Antibody Fv variants against a copper binding protein

The target is a copper binding protein from Sulfolobaceae.

Target sequence (its residues carry no prefix): MAKIRKLEVEVRNMCCGHCATNVSKSVKEISGVREVDVDLREGLAFISIDEKADMNRVINNIREKITDLGYMVGEIKIIGGV

Starting Fv (heavy chain H: and light chain L:, each numbered sequentially): VH: QVQLVQSGAEVKKPGSSVKVSCKASGGSLSLVYMSWVRQAPGQGLEYLGWIYPEDDFTKYNEKFKGRVTITADKSTSTAYMELSSLRSEDTAVYYCARNESEPKDGEDPGNYWGQGTMVTVSS VL: DVVMTQSPLSLPVTLGQPASISCRSSQSLLYRRGYTLLYWFQQRPGQSPRRLIYKISNRASGVPDRFSGSGSGTDFTLKISRVEAEDVGVYYCMQGVQGHGTFGQGTKLEIK

The two are predicted to dock like this:
């Protein structure tokens, strides 16, 4: 069965559905990212990555993509592993 | 099946360091989390942190203020926990645990524990 | 920091009777709908801990169905429908939202 690692990324200053779509599309371009689900109301991006992906690289690329779109990256939580 | 075998008990002086090993037998450290938890005598469980050996990503409980370092060697299927600047309060049994990444379809992610390593810190 | 508070800390139970252990978190443990990062562990006397329940209510492999977990948000409960002698030990809840775990104080279950 395919296994994934999950991230929860706070994204500040998204104001509309267009913003959420841009974040989703940009983050999904990152190698190793499988799924992106953006909750505009909560200001959160829920990101699934391939379990073989390098977490440091993925996080750095997420910060770059979101910052390049003009939004702010808040707290990043890595889910599971406990 | 998978068994985690930890290094033997240690007696240490305050101010020194200890490094506890945890070898996975019948399995590997690929694509799993290796966690460390301790238990002082008569006390509850206290989480130290984890490593994902595939990419060496770590997460630590900040209570330990960088005194803890968790590493892994995939080629020997062994995880390590090093605790520095030891104090008498660090006297505890130290456990390693192996946790799998969450399956996409909600299967039980495996959880396995080592036998524990007693570390005693005394003058 | 997330604080996990268990109640009671000591739980004497008559063999064959139900037992209930409460766990409260200082913050919501909800990650997503259907994912709440609350776990239960059992430690029998002289043994390493083992995970009983993951994500509130899912029993780990090999855990008898007399164990069940419930709750939401910040309030959680572990129940044993009929306590057996092998259930003696200490039970811990644990949160997973900080990226590392935090355990409650533990509840010592004893047969009286």
């Amino acid at each position: 069965m395919a296994k994934i690692r999950k991230l929860e990324v706070e994204v500040r200053n998204m104001c509309c559905g267009h913003c959420a779509t841009n974040v989703s599309k940009s983050v999904k371009e990152i190698s190793g990212v499988r799924e992106v689900d953006v909750d505009l109301r909560e200001g959160l991006a829920f990101i699934s990555i391939d379990e073989k992906a390098d977490m440091n690289r993925v996080i750095n690329n997420i910060r770059e993509k979101i910052t390049d779109l003009g939004y702010m990256v808040g707290e990043i939580k890595i889910i599971g592993g406990v | 099946q998978v068994q985690l075998v930890q290094s033997g008990a240690e007696v240490k002086k305050p101010g020194s360091s200890v490094k506890v090993s945890c070898k996975a037998s019948g399995g590997s450290l690929s694509l799993v989390y290796m966690s460390w938890v301790r238990q002082a005598p008569g006390q509850g469980l206290e989480y130290l942190g984890w490593i994902y050996p595939e990419d060496d990503f770590t997460k630590y409980n900040e209570k330990f203020k960088g005194r803890v370092t968790i590493t892994a060697d995939k080629s020997t299927s062994t995880a390590y926990m090093e605790l520095s600047s030891l104090r008498s309060e660090d006297t505890a049994v130290y456990y390693c645990a192996r946790n799998e990444s969450e399956p996409k379809d909600g299967e039980d992610p495996g959880n396995y524990w080592g036998q524990g390593t007693m570390v005693t810190v005394s003058s | 920091d997330v604080v996990m508070t268990q109640s009671p800390l000591s739980l004497p139970v008559t063999l064959g009777q139900p037992a209930s252990i409460s766990c409260r978190s200082s913050q919501s443990l909800l990650y997503r709908r259907g994912y709440t990062l609350l776990y239960w562990f059992q430690q029998r006397p002289g043994q390493s801990p083992r995970r009983l329940i993951y994500k509130i209510s899912n029993r780990a492999s090999g855990v008898p169905d007399r164990f069940s977990g419930s709750g939401s948000g910040t309030d959680f409960t572990l129940k044993i429908s009929r306590v057996e002698a092998e259930d003696v030990g200490v039970y811990y809840c644990m949160q997973g939202v900080q990226g590392h775990g935090t355990f409650g104080q533990g509840t010592k279950l004893e047969i009286k």

All structures and effects on binding here are computed predictions, not measurements.

Trial 1. The binder is changed by H:D55H, and what follows for predicted binding is severe impairment. In the starting design, our first incumbent, this CDR-H2 aspartate forms a salt bridge with R5 and a hydrogen bond to the backbone of M55, while lying against the like-charged D54. Histidine yields no reliable model of the complex, so we can only infer that its ring is a poor fit here.

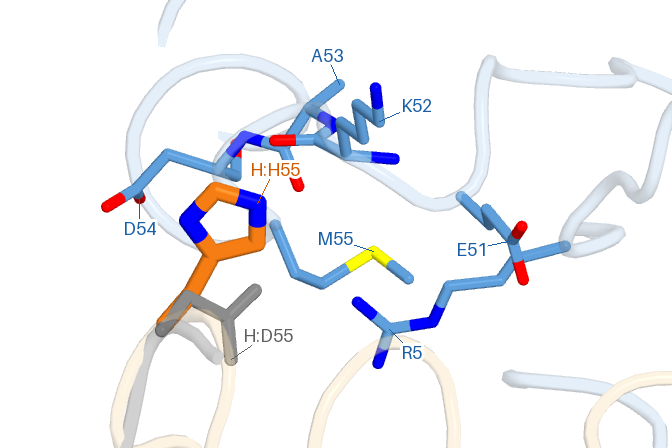
H:D55H overlaid on the incumbent's pose near R5, D54 and M55, with the old side chain gray, the new one orange and target residues blue. These views use one predicted model apiece and draw its polar contacts as dashes; the text counts only contacts that most of the models share.

Trial 2. The sequence containing H:Y52Q is predicted to bind far more loosely than the incumbent. The CDR-H2 tyrosine rests against R5 and hydrogen bonds to the backbone of E51. With glutamine the binder cannot be placed with confidence. Plausibly, a flexible amide cannot replace the flat surface that a ring offers an arginine.

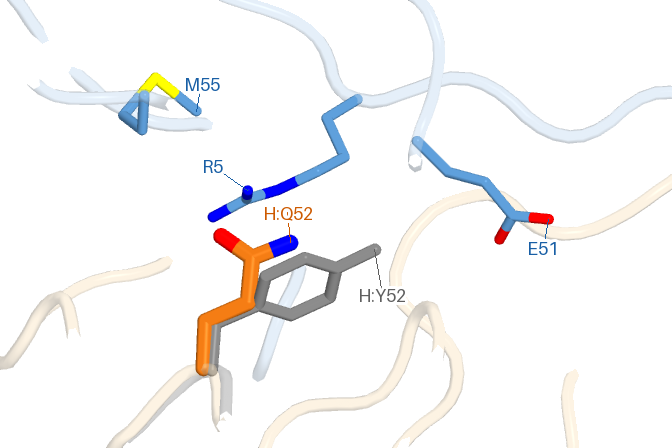
H:Y52Q overlaid on the incumbent's pose, with R5, E51 and M55.

Trial 3. L:Y31H seems to leave predicted affinity intact. In CDR-L1, tyrosine touches K6, E8, F46 and I79 and hydrogen bonds to the backbone of target L7. Histidine keeps the packing on F46 and makes a hydrogen bond to E8, which may offset its smaller footprint. A tie does not displace the incumbent, so the starting design stays.

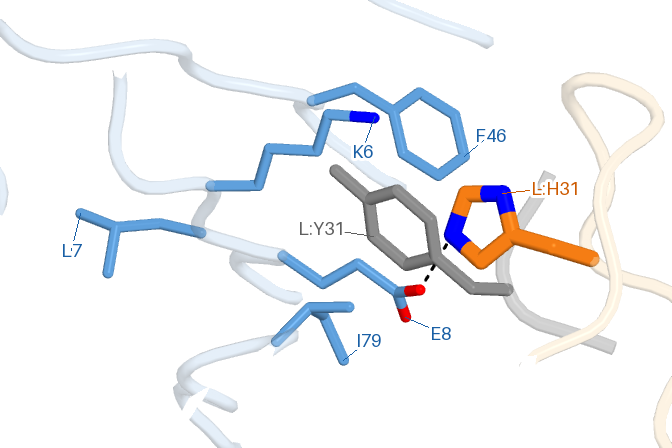
L:Y31H with target K6, L7, E8, F46 and I79.

Trial 4. Under H:D55Y, the interface is expected to become much weaker. Tyrosine cannot form the aspartate's salt bridge with R5, and no dependable pose emerges. Both rings tried here fare badly, which suggests a problem of shape, although neither edit separates shape from the loss of charge.

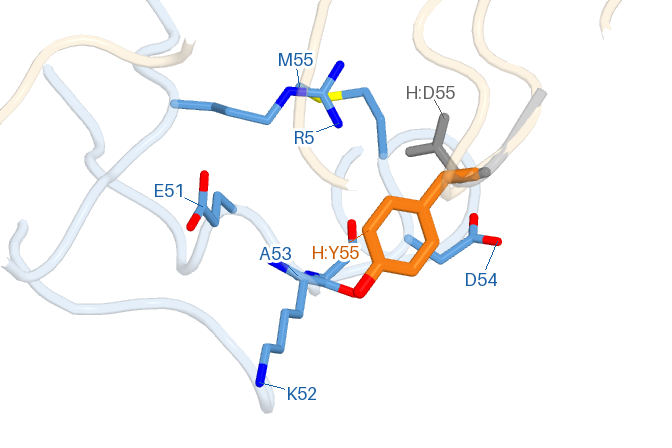
H:D55Y overlaid on the incumbent's pose, with R5 and the stretch from E51 to M55.

Trial 5. Next we look at H:Y33S, and the predicted call is that it greatly reduces binding. This CDR-H1 tyrosine hydrogen bonds to R5 and lies against both R5 and G81, linking the two ends of the target chain. Serine keeps a hydroxyl but is probably too short to span them. The variant's placement is too uncertain to confirm this.

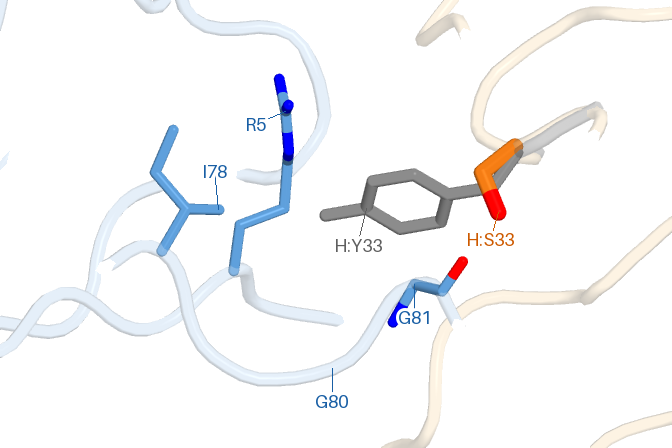
H:Y33S overlaid on the incumbent's pose, with R5, I78, G80 and G81.

Trial 6. Binding is modelled for H:P103T, which helps it. The CDR-H3 proline only grazes A2 and K3, whereas threonine settles against M1. Elsewhere H:Y33 gains contact with G80, while H:N99 loses its packing on V82 and H:E107 its packing on M1. Removing proline's backbone constraint may let the loop fit the target's N-terminus better. This variant becomes the incumbent.

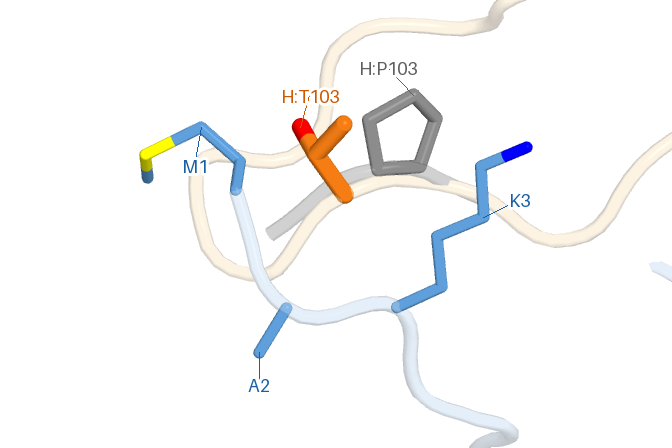
H:P103T with M1, A2 and K3.

Trial 7. The binder is changed by H:K104N, with no net effect on predicted binding. The CDR-H3 lysine makes a salt bridge with E35 and a backbone-to-backbone hydrogen bond with A2. Asparagine keeps only the backbone bond, and L:Y35 loses a hydrogen bond to K6. The salt bridge appears to be worth little, and the incumbent stands.

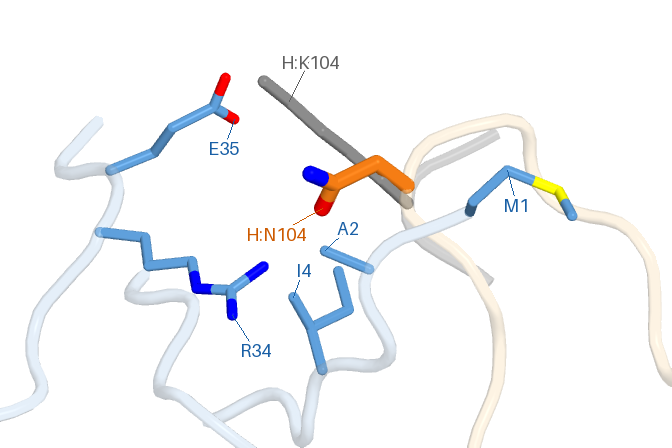
H:K104N with A2, R34 and E35.

Trial 8. The sequence containing H:E100Y is computed to bind more loosely. Glutamate in CDR-H3 pairs with the charge of K3, which tyrosine hardly reaches. The variant also brings L:K55 close to the like-charged K6. Both electrostatic changes may contribute, and a new contact between H:W50 and G80 does not make up for them.

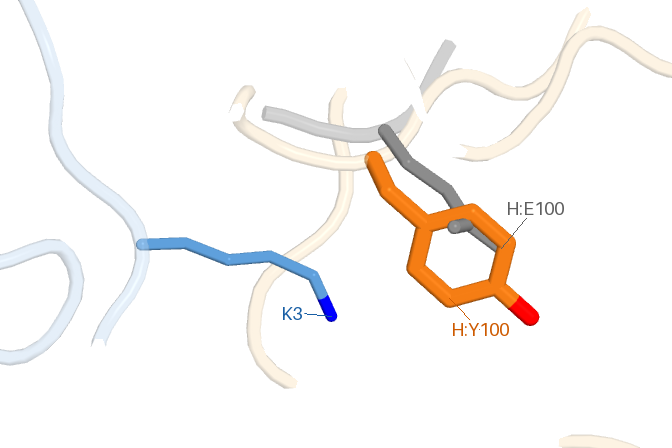
H:E100Y with K3.

Trial 9. H:K104V seems to enhance predicted affinity. Valine gives up the salt bridge with E35, keeps the backbone bond with A2, and nestles against M1, A2 and R34. Asparagine lost the same bridge without adding packing and merely tied, so the nonpolar contact is the likely gain. The incumbent is now H:P103T/H:K104V.

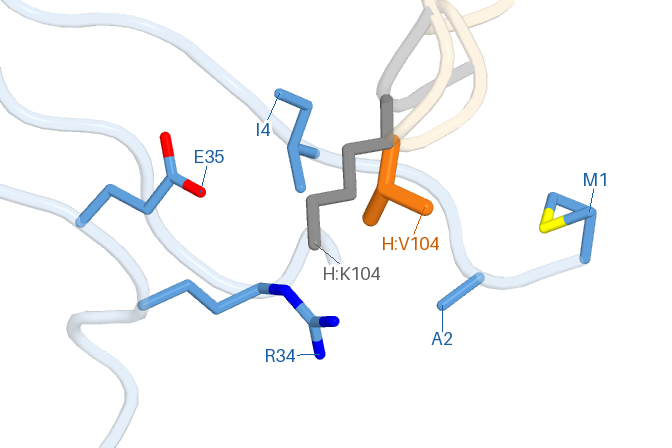
H:K104V with M1, A2, R34 and E35.

Trial 10. Under H:W50L, the modelled interface becomes weaker. The CDR-H2 tryptophan lies against I78, while leucine touches V82 instead. H:F57 also comes away from M55 and N56, and H:S35 loses its hydrogen bond to the G81 backbone. The large ring seems to hold its neighbours in place as well as covering I78.

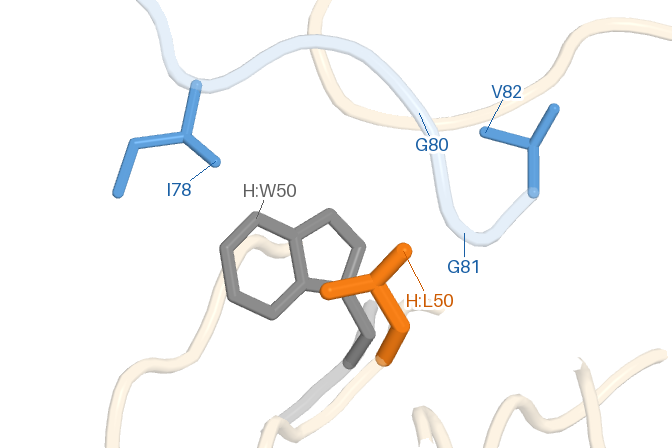
H:W50L with I78, G80, G81 and V82.

Trial 11. We turn to H:D55I, where the predicted call is little change in binding. Isoleucine trades the salt bridge with R5 for hydrophobic contact with M55, I59 and I78. Among other shifts, H:Y33 loses its hydrogen bond to R5 and finds the I79 backbone. The charge is thus dispensable in this background, apparently because a branched aliphatic side chain finds compensating packing. The incumbent keeps its aspartate.

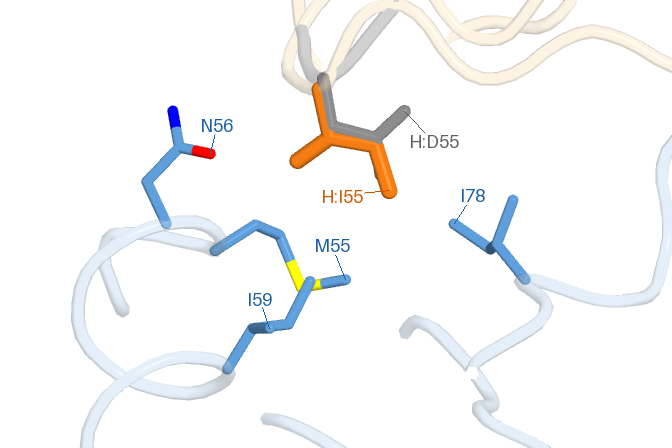
H:D55I, with the incumbent overlaid on the variant's pose, beside M55, N56, I59 and I78.

Trial 12. Binding is modelled for H:Y33R, which hurts it badly. The incumbent's tyrosine hydrogen bonds to R5 and covers G80 and G81, and the variant gives no trustworthy pose. Arginine has length, but it lacks the ring and would presumably put a positive charge next to R5.

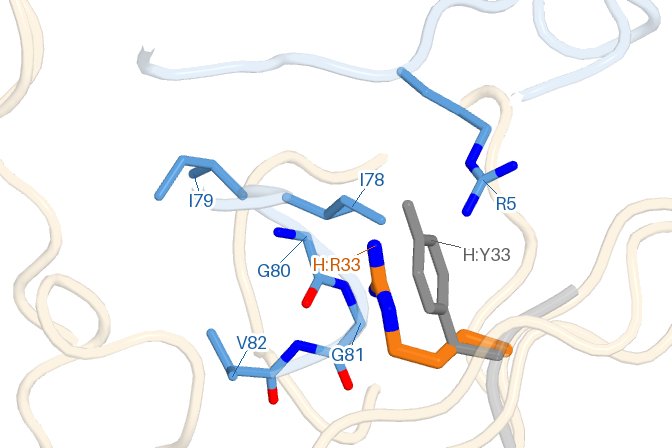
H:Y33R overlaid on the incumbent's pose, with R5 and the stretch from I78 to V82.

Trial 13. The binder is changed by H:Y33I, and a large predicted impairment follows. Isoleucine touches R5 but loses the hydrogen bond to it and the contacts with G80 and G81. R5 also parts from H:Y52 and loses its salt bridge with H:D55. New contacts, including a salt bridge from H:K59 to E75, do not compensate. The tyrosine appears to organise the whole group around R5.

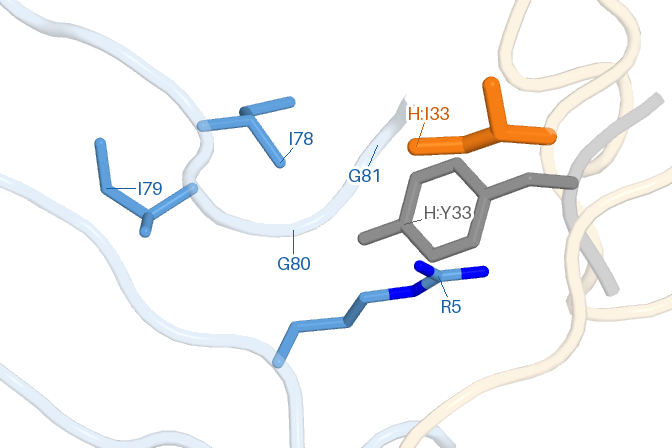
H:Y33I with R5, G80 and G81.

Trial 14. The sequence containing H:L31Y is predicted to bind more tightly. This CDR-H1 position lies against E51 and K52 before and after the edit. Elsewhere H:S101 gains a hydrogen bond to E51, and H:S35 loses one to the G81 backbone. A polar aromatic may suit these charged neighbours better than leucine, though the contacts do not fully explain the gain. The edit joins the incumbent.

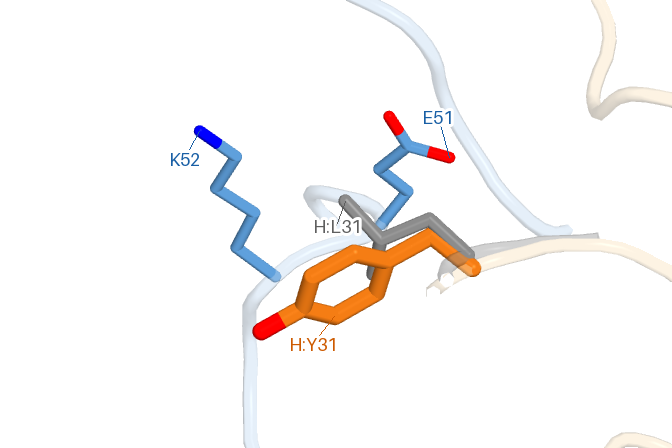
H:L31Y with E51 and K52.

Trial 15. H:Y52V seems to diminish predicted affinity sharply. Valine still touches R5 and adds M55, but H:D55 loses its salt bridge with R5 and ends up near the like-charged D54. H:F57 also leaves N56, and H:V104 leaves R34. Taken with the glutamine result, this suggests that the ring helps position R5 for its other partners.

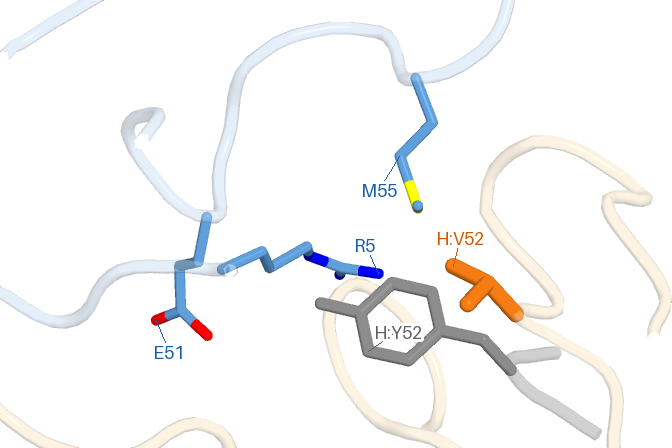
H:Y52V with R5, E51 and M55.

Trial 16. Under H:V104E, the interface is expected to become neither stronger nor weaker. Glutamate keeps the backbone bond with A2 and exchanges valine's packing on A2 and R34 for contact with I4 and a salt bridge with R34. The two ways of engaging this patch appear comparable, and valine stays.

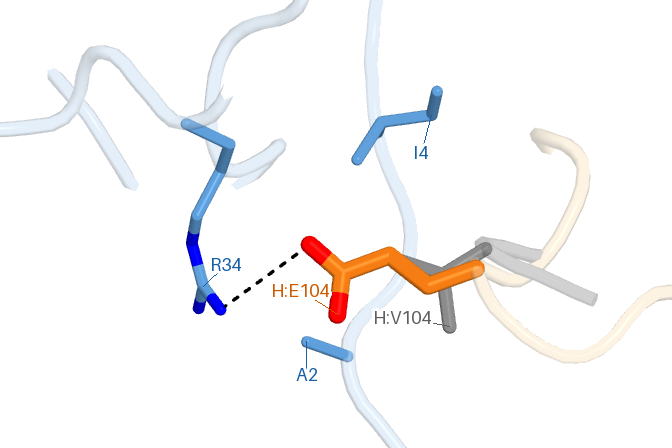
H:V104E with A2, I4 and R34.

Trial 17. We look at H:Y33F, and the predicted call is that it reduces binding. Phenylalanine keeps the contact with G81 and adds G80, but it has no hydroxyl to bond with R5. The loss is milder than with serine, arginine or isoleucine, which suggests that both ring and hydroxyl contribute. The incumbent is unchanged.

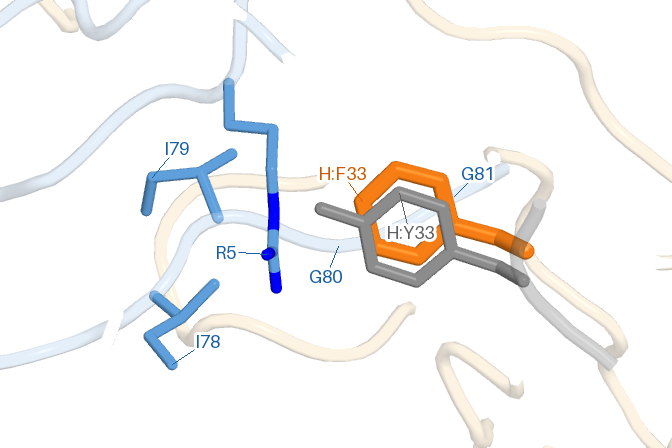
H:Y33F with R5, G80 and G81.

The best design carries H:L31Y/H:P103T/H:K104V and is predicted to bind far better than the start.

Its sequence: VH: QVQLVQSGAEVKKPGSSVKVSCKASGGSLSYVYMSWVRQAPGQGLEYLGWIYPEDDFTKYNEKFKGRVTITADKSTSTAYMELSSLRSEDTAVYYCARNESETVDGEDPGNYWGQGTMVTVSS VL: DVVMTQSPLSLPVTLGQPASISCRSSQSLLYRRGYTLLYWFQQRPGQSPRRLIYKISNRASGVPDRFSGSGSGTDFTLKISRVEAEDVGVYYCMQGVQGHGTFGQGTKLEIK

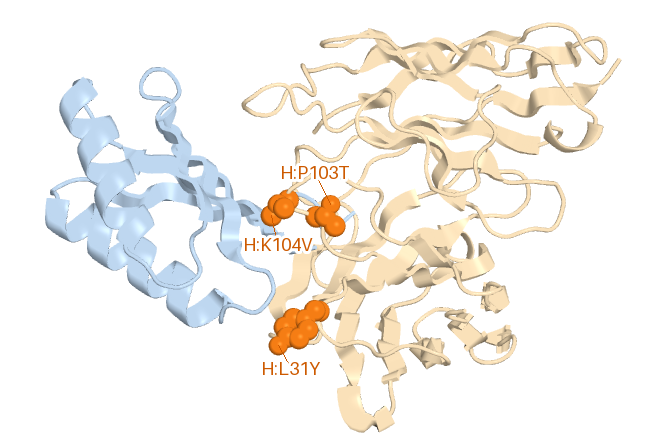
The whole final complex, with the target pale blue, the binder pale orange and the side chains of H:L31Y/H:P103T/H:K104V as orange spheres.

The predictions favor a binder that surrounds target R5, using tyrosine at H:33 for its ring and hydroxyl, tyrosine at H:52 for packing, and aspartate at H:55 for a salt bridge. Isoleucine is a comparable alternative at H:55, where it reaches M55, I59 and I78. Tryptophan is preferred to leucine at H:50 against I78, and tyrosine to leucine at H:31 against E51 and K52.

Along the target's N-terminus, they favor glutamate at H:100 opposite K3 and threonine over proline at H:103. At H:104 the backbone bond with A2 persists in every variant, and the preferred side chains, valine and glutamate, also engage R34. L:31 accepts either tyrosine or histidine. The changes to avoid, by these predictions, are replacing H:Y33 or H:Y52, putting histidine or tyrosine at H:55, shrinking H:W50, and giving up the charge pair with K3.